Designing a small helical binder for a DUF1659 protein

How does a helical protein hold on to a surface that is part greasy helix and part exposed strand? The helix offers small and branched hydrocarbon side chains, interrupted by acids. The strand and its adjoining loop offer lysines and backbone groups that give up water only at a cost. A binder has to cover the first kind of surface while supplying polar partners for the second.

Our target is a DUF1659 domain-containing protein from Acetobacterium: MPVTTDFLSNKVQVRSNYGMVDGKETIKSKTYSNLKASASDDDIYAVAVALGDLQEPTMEEVIKIESTLLIPGV

We start from this 77-residue minibinder: SEEEEEEEESGSFQAQIDEIIEQLEEIVDKIPPGEEKKKLEEIIPGLKLLKNVMFDAPPEEREDILRIIEDYLKKFQ

The two are predicted to dock like this:
């Protein structure tokens, strides 16, 4: 039975490098939720970069997390 | 009415972002030519996209975003 799909959520996760903390490389993630389904990858990336450039830790990765509901067909 | 104005909260976040961006733009206009001015001129367009990318942010995420920008603004006081 073919399924149909429905949008659930878009989130962006920013992974930043805080450098050596107590001799350990420390990488922390921040996740921002409630992104629009229509938000482009370019715009999401631009927002993440702008926020990262205002902060001390080095942004290393920007991850888009898109969730989709799978709905059983007839 | 529980005074949980979810719609108003979304508008409030948008208004808070607009206000802070206006403050940044005013500061950029007063900064002498140099690396900091160039950096801010490149950052502000990205911050303006927040309204295009997000519906609203949960309270914790909203506070984090505002704090990032406000902490940066303190450098110019």

Every structure and outcome here is a computer prediction, and nothing has been measured. The binder's second helix lies along the target helix spanning Asp43 to Leu54, the following loop meets the target's Asn34 to Lys36, and the third helix reaches the target's strand at Lys30 to Ser33. Mutations are always in the binder, and each trial is compared with the best design so far, the reference.

In trial 1, p.Ile43Tyr with p.Ile65Pro yields a looser predicted binder. The tyrosine hydrogen-bonds to the target's Asp53 but gives up its Leu54, while the proline loses the target's Leu51. Proline also lacks the amide hydrogen a helix uses, so either mutation could be responsible.

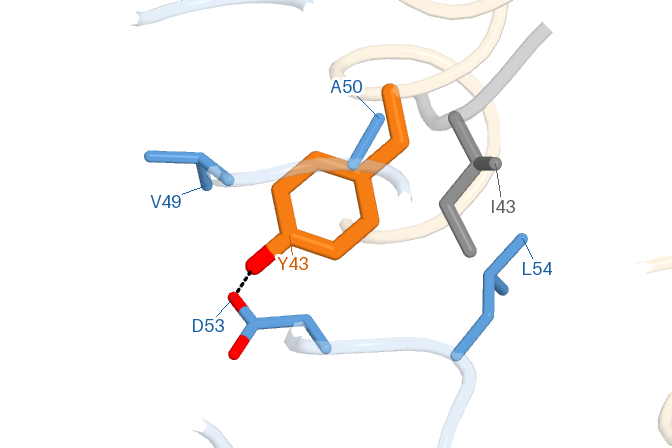
The site of p.Ile43Tyr, with the old side chain gray, the new one orange, and the target's Val49, Ala50, Asp53 and Leu54 blue. The close-ups each come from a single predicted structure, whose polar contacts are dashed; a bond that most other predictions lack is treated as absent in the text.

Trial 2 combines p.Ile43Asp, p.Gly46Val and p.Ile68Gln, and the predicted effect is strongly unfavorable. No reliable bound structure emerges. Both isoleucines had rested against the target's Leu54, so polar replacements plausibly spoil a hydrophobic patch, with the new aspartate also facing the target's Asp53.

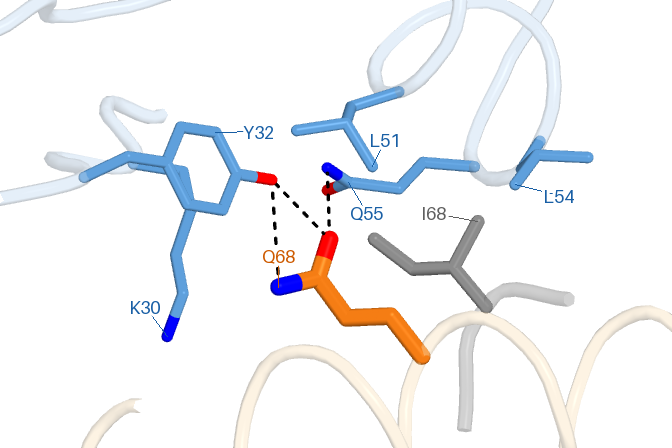
The site of p.Ile68Gln, with the target's Lys30, Tyr32, Leu51, Leu54 and Gln55.

Under p.Lys39Tyr and p.Asn52Arg, trial 3, the modelled interaction is essentially unaffected. Tyrosine retains the hydrogen bond to the backbone of the target's Asp53, and arginine forms a salt bridge with the target's Asp43. An exposed ion pair may barely repay the water it displaces. We keep the reference.

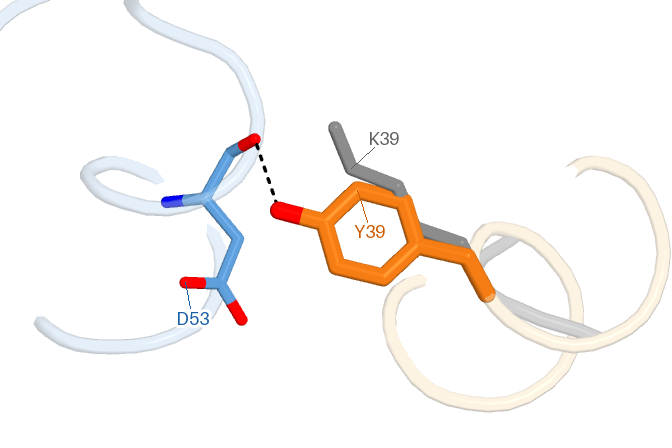
The site of p.Lys39Tyr, beside the target's Asp53.

Applied together in trial 4, p.Leu24Phe and p.Asp56Gly favor predicted binding. From the first helix, phenylalanine reaches the target's Leu54, where leucine made no lasting contact. Glycine loses a backbone hydrogen bond to the target's Asn34, but may let the loop relax, since the binder's Phe55 now meets the target's Leu35. This pair gives us a new reference.

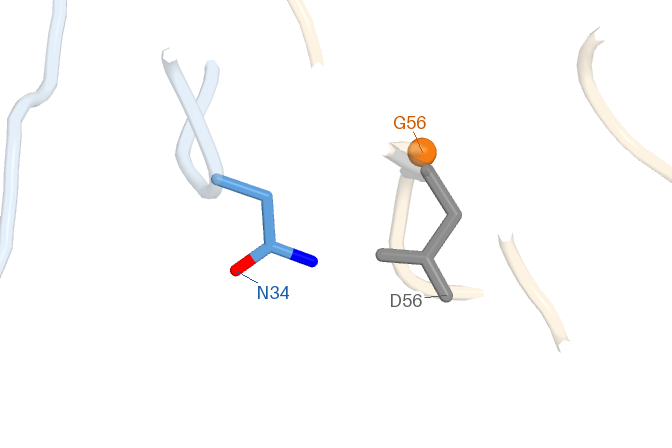
The site of p.Asp56Gly, beside the target's Asn34.

With p.Leu50Ile, p.Glu61Asn, p.Asp64Ala and p.Ile68His in trial 5, binding is expected to fall sharply. The complex cannot be placed reliably. In the reference, the binder's Glu61 hydrogen-bonds to the target's Ser33, and its Asp64 engages the target's Lys30 and Tyr32. Removing both acids probably releases the strand, although two hydrophobic contacts change as well.

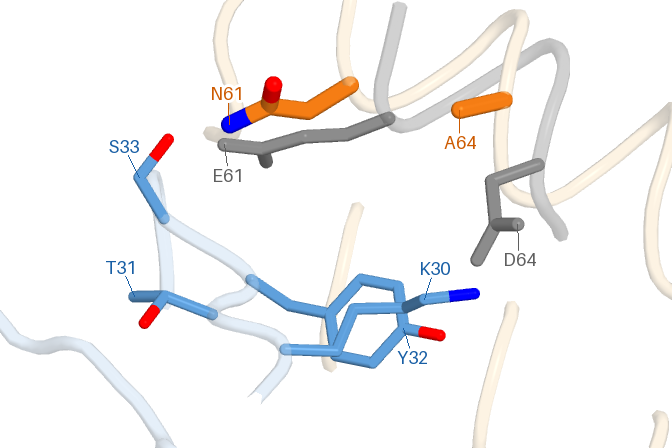
The p.Glu61Asn and p.Asp64Ala mutations laid onto the reference pose, with the target's Lys30, Thr31, Tyr32 and Ser33.

Trial 6, with p.Ile27Val, p.Leu50Ala, p.Asn52Asp and p.Met54Leu, yields a binder predicted to match the reference, which stays. Alanine still touches the target's Val47, the new leucine shifts from the target's Leu35 to that same valine, and aspartate pairs with the target's Lys36. The binder's Val53 loses some contacts, so gains and losses may cancel. Position 27 remains outside the interface.

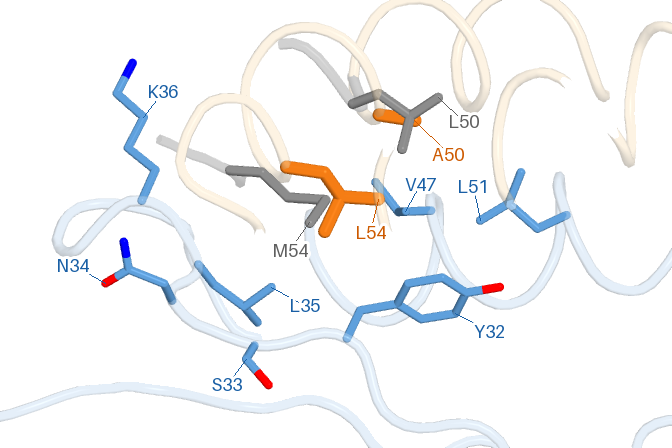
The sites of p.Met54Leu and p.Leu50Ala, with target residues including Leu35, Lys36, Val47 and Leu51.

For trial 7, p.Lys39Ile, p.Leu49His, p.Val53Glu and p.Pro58Phe, the computed effect is very unfavorable, leaving no dependable complex. The binder's Val53 normally nestles among the target's Leu35, Ala39, Ile44 and Val47, beside its Asp43. Burying a carboxylate there, next to another acid, is my leading suspect.

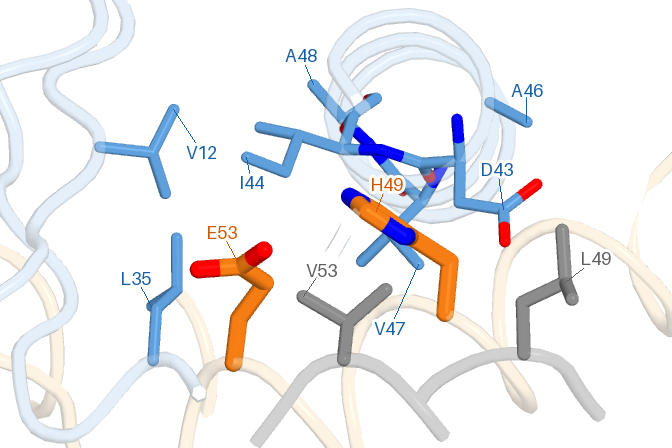
The p.Val53Glu and p.Leu49His mutations laid onto the reference pose, with target residues including Leu35, Asp43, Ile44 and Val47.

Under p.Ile43Tyr and p.Leu47Trp, trial 8, the interaction is predicted to be heavily disfavored. Both positions lose the target's Ala50, and the binder's Phe24 loses the target's Leu54. Two large rings probably prop apart helices that need to lie close.

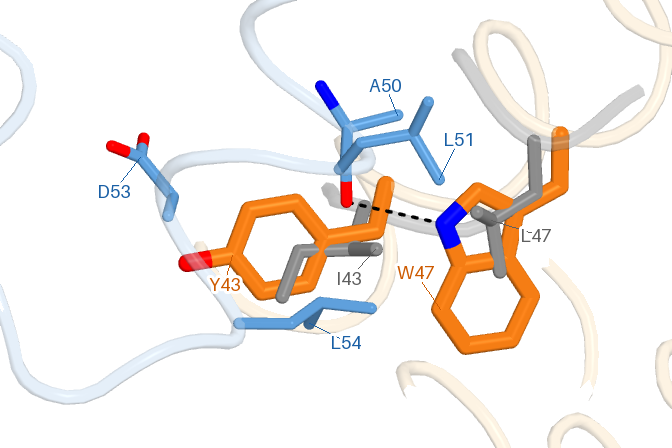
The sites of p.Ile43Tyr and p.Leu47Trp, with the target's Ala50, Leu51, Asp53 and Leu54.

In trial 9, p.Val53Ile with p.Tyr72Lys is neutral for predicted binding, so the reference stands. Isoleucine occupies much the same pocket as valine and preserves the backbone hydrogen bond with the target's Lys36. Lysine still contacts the target's Leu54, presumably through its hydrocarbon stem.

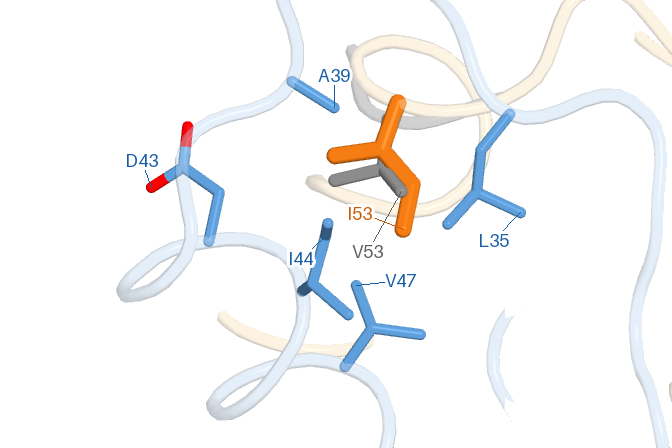
The site of p.Val53Ile, with the target's Leu35, Ala39, Asp43, Ile44 and Val47.

Once trial 10 introduces p.Ile43Leu, p.Gly46Trp, p.Leu50Ile and p.Gly56Asn, binding is expected to decrease. Tryptophan spreads over the target's Val49, Ala50 and Asp53, but the binder's Leu43 and Leu47 lose that alanine, and its Phe24 and Leu47 lose the target's Leu54. The new contacts seem to come at the neighbors' expense.

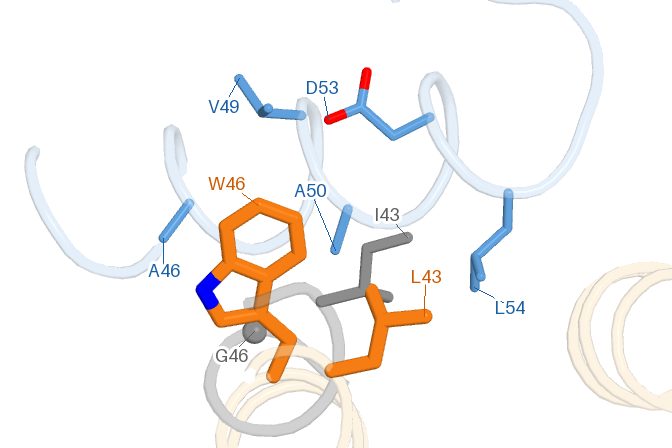
The sites of p.Gly46Trp and p.Ile43Leu, with the target's Ala46, Val49, Ala50, Asp53 and Leu54.

Trial 11 brings p.Ile43Val, p.Leu49Ile and p.Ile65Val, and yields a tighter predicted binder. Val43 keeps the target's Asp53 and Leu54, Val65 keeps the target's Tyr32 and Leu51, and Ile49 adds the target's Val47. The binder's Leu50 now reaches the target's Leu51, though its Leu47 loses contacts. Compact branched side chains may let the helices settle together, and all three enter the reference.

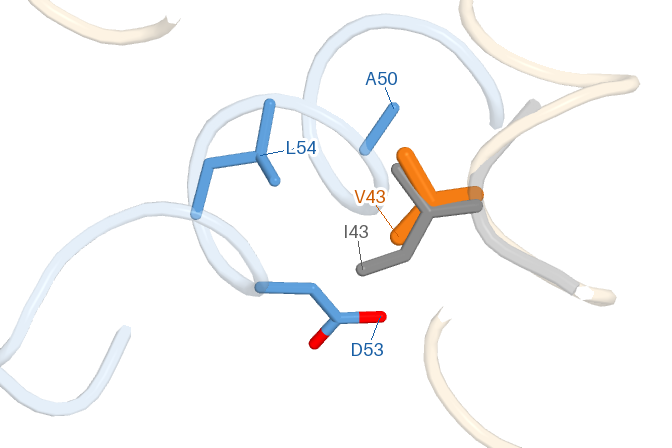
The site of p.Ile43Val, with the target's Ala50, Asp53 and Leu54.

For p.Val43Trp, p.Asn52Glu, p.Val53Trp and p.Glu61Trp in trial 12, the predicted effect is severely unfavorable. No credible binding geometry is found. Tryptophan probably overfills the spaces both valines occupied, and it cannot reproduce glutamate's hydrogen bonding to the target's Ser33.

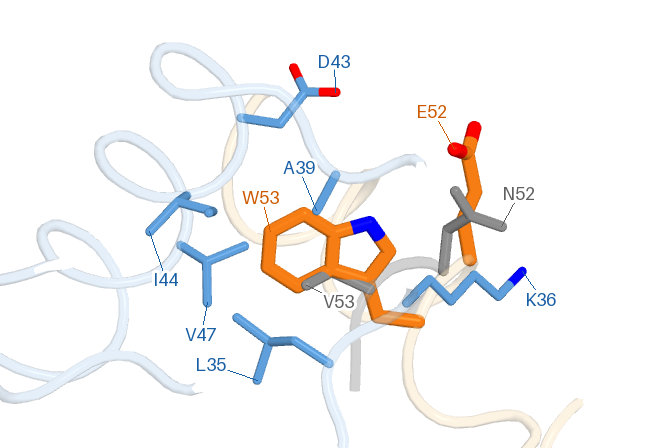
The p.Val53Trp and p.Asn52Glu mutations laid onto the reference pose, with target residues including Leu35, Lys36, Ala39 and Val47.

Under p.Gly46Ile and p.Gly56Tyr, trial 13, the modelled interaction is disfavored. Isoleucine meets the target's Val47 and Ala50, while tyrosine trades a backbone hydrogen bond to the target's Asn34 for contact with its Lys36. The binder's Phe24 again parts from the target's Leu54, suggesting that the added bulk shifts the binder.

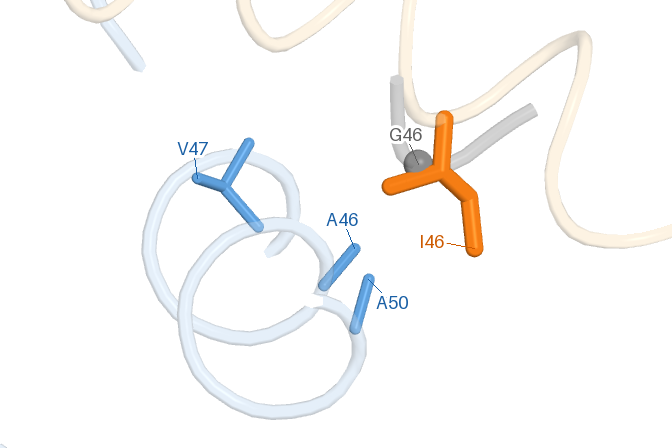
The site of p.Gly46Ile, with the target's Ala46, Val47 and Ala50.

Applied in trial 14, p.Gly46Met, p.Ile49Val, p.Leu50Ala and p.Asp64Ser strongly disfavor predicted binding. Methionine finds contacts along the target helix, but the binder's positions 49 and 53 lose the target's Val47, and alanine falls short of its Leu51. Serine forfeits the bonds to the target's Lys30 and Tyr32. Since Ala50 was tolerated in trial 6, it is unlikely to be the whole explanation.

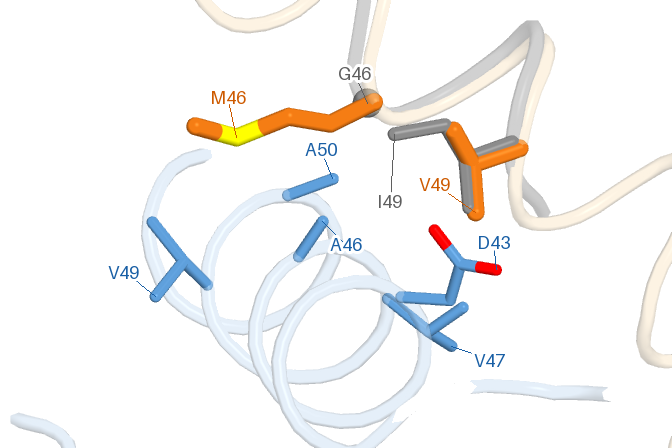
The sites of p.Gly46Met and p.Ile49Val, with the target's Asp43, Ala46, Val47, Val49 and Ala50.

With p.Glu19Arg, p.Glu42Arg, p.Val53Ile and p.Ile68Leu in trial 15, binding is expected to increase. Arg42 forms a salt bridge with the target's Asp53, where glutamate had offered only a like charge. Ile53 gains the target's Ile44 in place of its Leu35, Leu68 keeps the target's Gln55, and Arg19 makes no lasting contact. The salt bridge is an attractive explanation, particularly as Ile53 was in a neutral pair earlier, but it is never tested alone. All four join the reference.

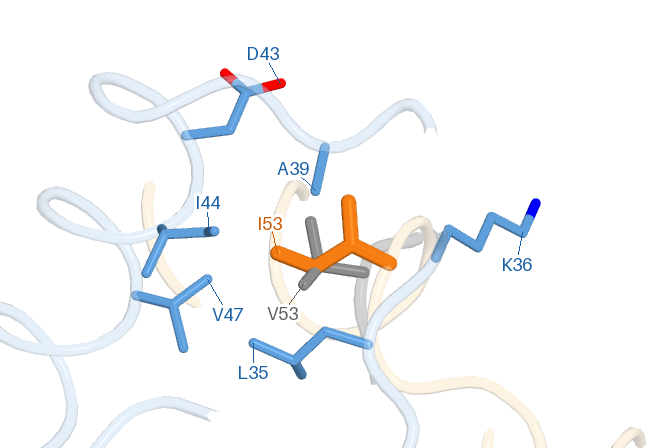
The site of p.Val53Ile, with the target's Leu35, Lys36, Ala39, Asp43, Ile44 and Val47.

In trial 16, p.Lys39Arg, p.Asp64Glu and p.Leu68Met yield a looser predicted binder. Arginine adds hydrogen bonds to the target's backbone, and methionine moves from the target's Gln55 to its Leu51. Glutamate retains the salt bridge to the target's Lys30 but loses the hydrogen bond to its Tyr32, so length may matter here as well as charge.

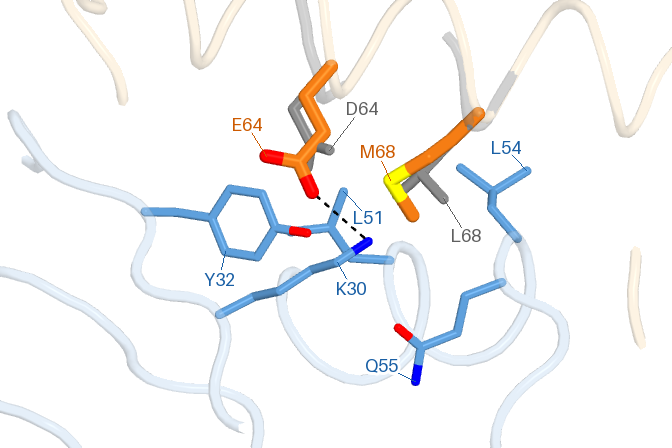
The sites of p.Leu68Met and p.Asp64Glu, with the target's Lys30, Tyr32, Leu51, Leu54 and Gln55.

For trial 17, p.Arg42Tyr, p.Asp64Asn and p.Ile69Val, the computed effect is unfavorable. The salt bridges to the target's Asp53 and Lys30 both disappear, as does the bond to its Tyr32. Tyrosine's contact with the target's Val49 apparently cannot compensate. Position 69 only grazes the target either way.

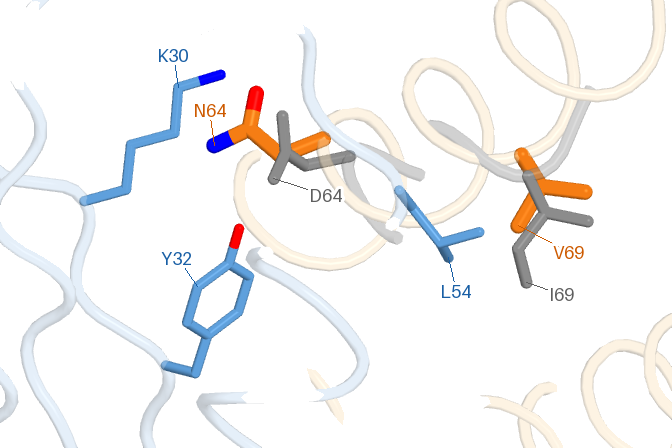
The sites of p.Asp64Asn and p.Ile69Val, with the target's Lys30, Tyr32 and Leu54.

Under p.Lys39Glu, p.Ile53Val, p.Leu68Asn and p.Tyr72Asp, trial 18, the interaction is predicted to be disfavored. Glutamate withdraws from the target's Asp53, as like charges would, and valine loses the target's Ile44 and Val47. Asparagine shifts to the target's Tyr32, while aspartate puts a charge against its greasy Leu54. The binder's Glu61 also loses part of its hold on the strand.

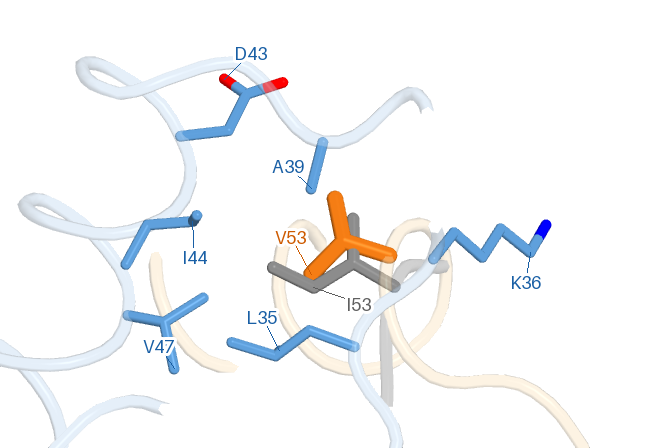
The site of p.Ile53Val, with the target's Leu35, Lys36, Ala39, Asp43, Ile44 and Val47.

The best design is therefore that of trial 15, which also carries the mutations of trials 4 and 11. Its interface is modelled with confidence, and it is predicted to bind far better than the start.

Here is its sequence: SEEEEEEEESGSFQAQIDRIIEQFEEIVDKIPPGEEKKKLERVIPGLKILKNIMFGAPPEEREDVLRLIEDYLKKFQ

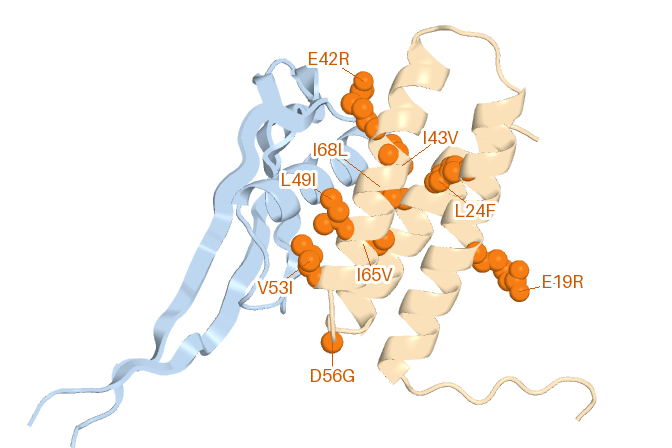
The final complex, with the target pale blue, the binder pale orange, and side chains that differ from the start as orange spheres.

So what does this target want? Remembering that the mutations always come in groups, the predictions favor a close hydrophobic fit along its helix. That means valine or isoleucine at binder position 53, with its backbone bonded to the target's Lys36, and compact aliphatic residues at 43, 49, 50 and 65. The binder's Phe24, Val43 and Tyr72 gather around the target's Leu54, while its Leu68 lies against the target's Gln55 and glycine suits the loop at 56. Around this core, the predictions favor the binder's Glu61 for the target's Ser33, its Asp64 for the target's Lys30 and Tyr32, and its Arg42 for the target's Asp53.

They argue against enlarging the binder's Gly46, putting large rings at 43, 47 or 53, placing proline in the third helix, replacing either strand-binding acid, and setting new acids against the target's aspartates or hydrophobic patches.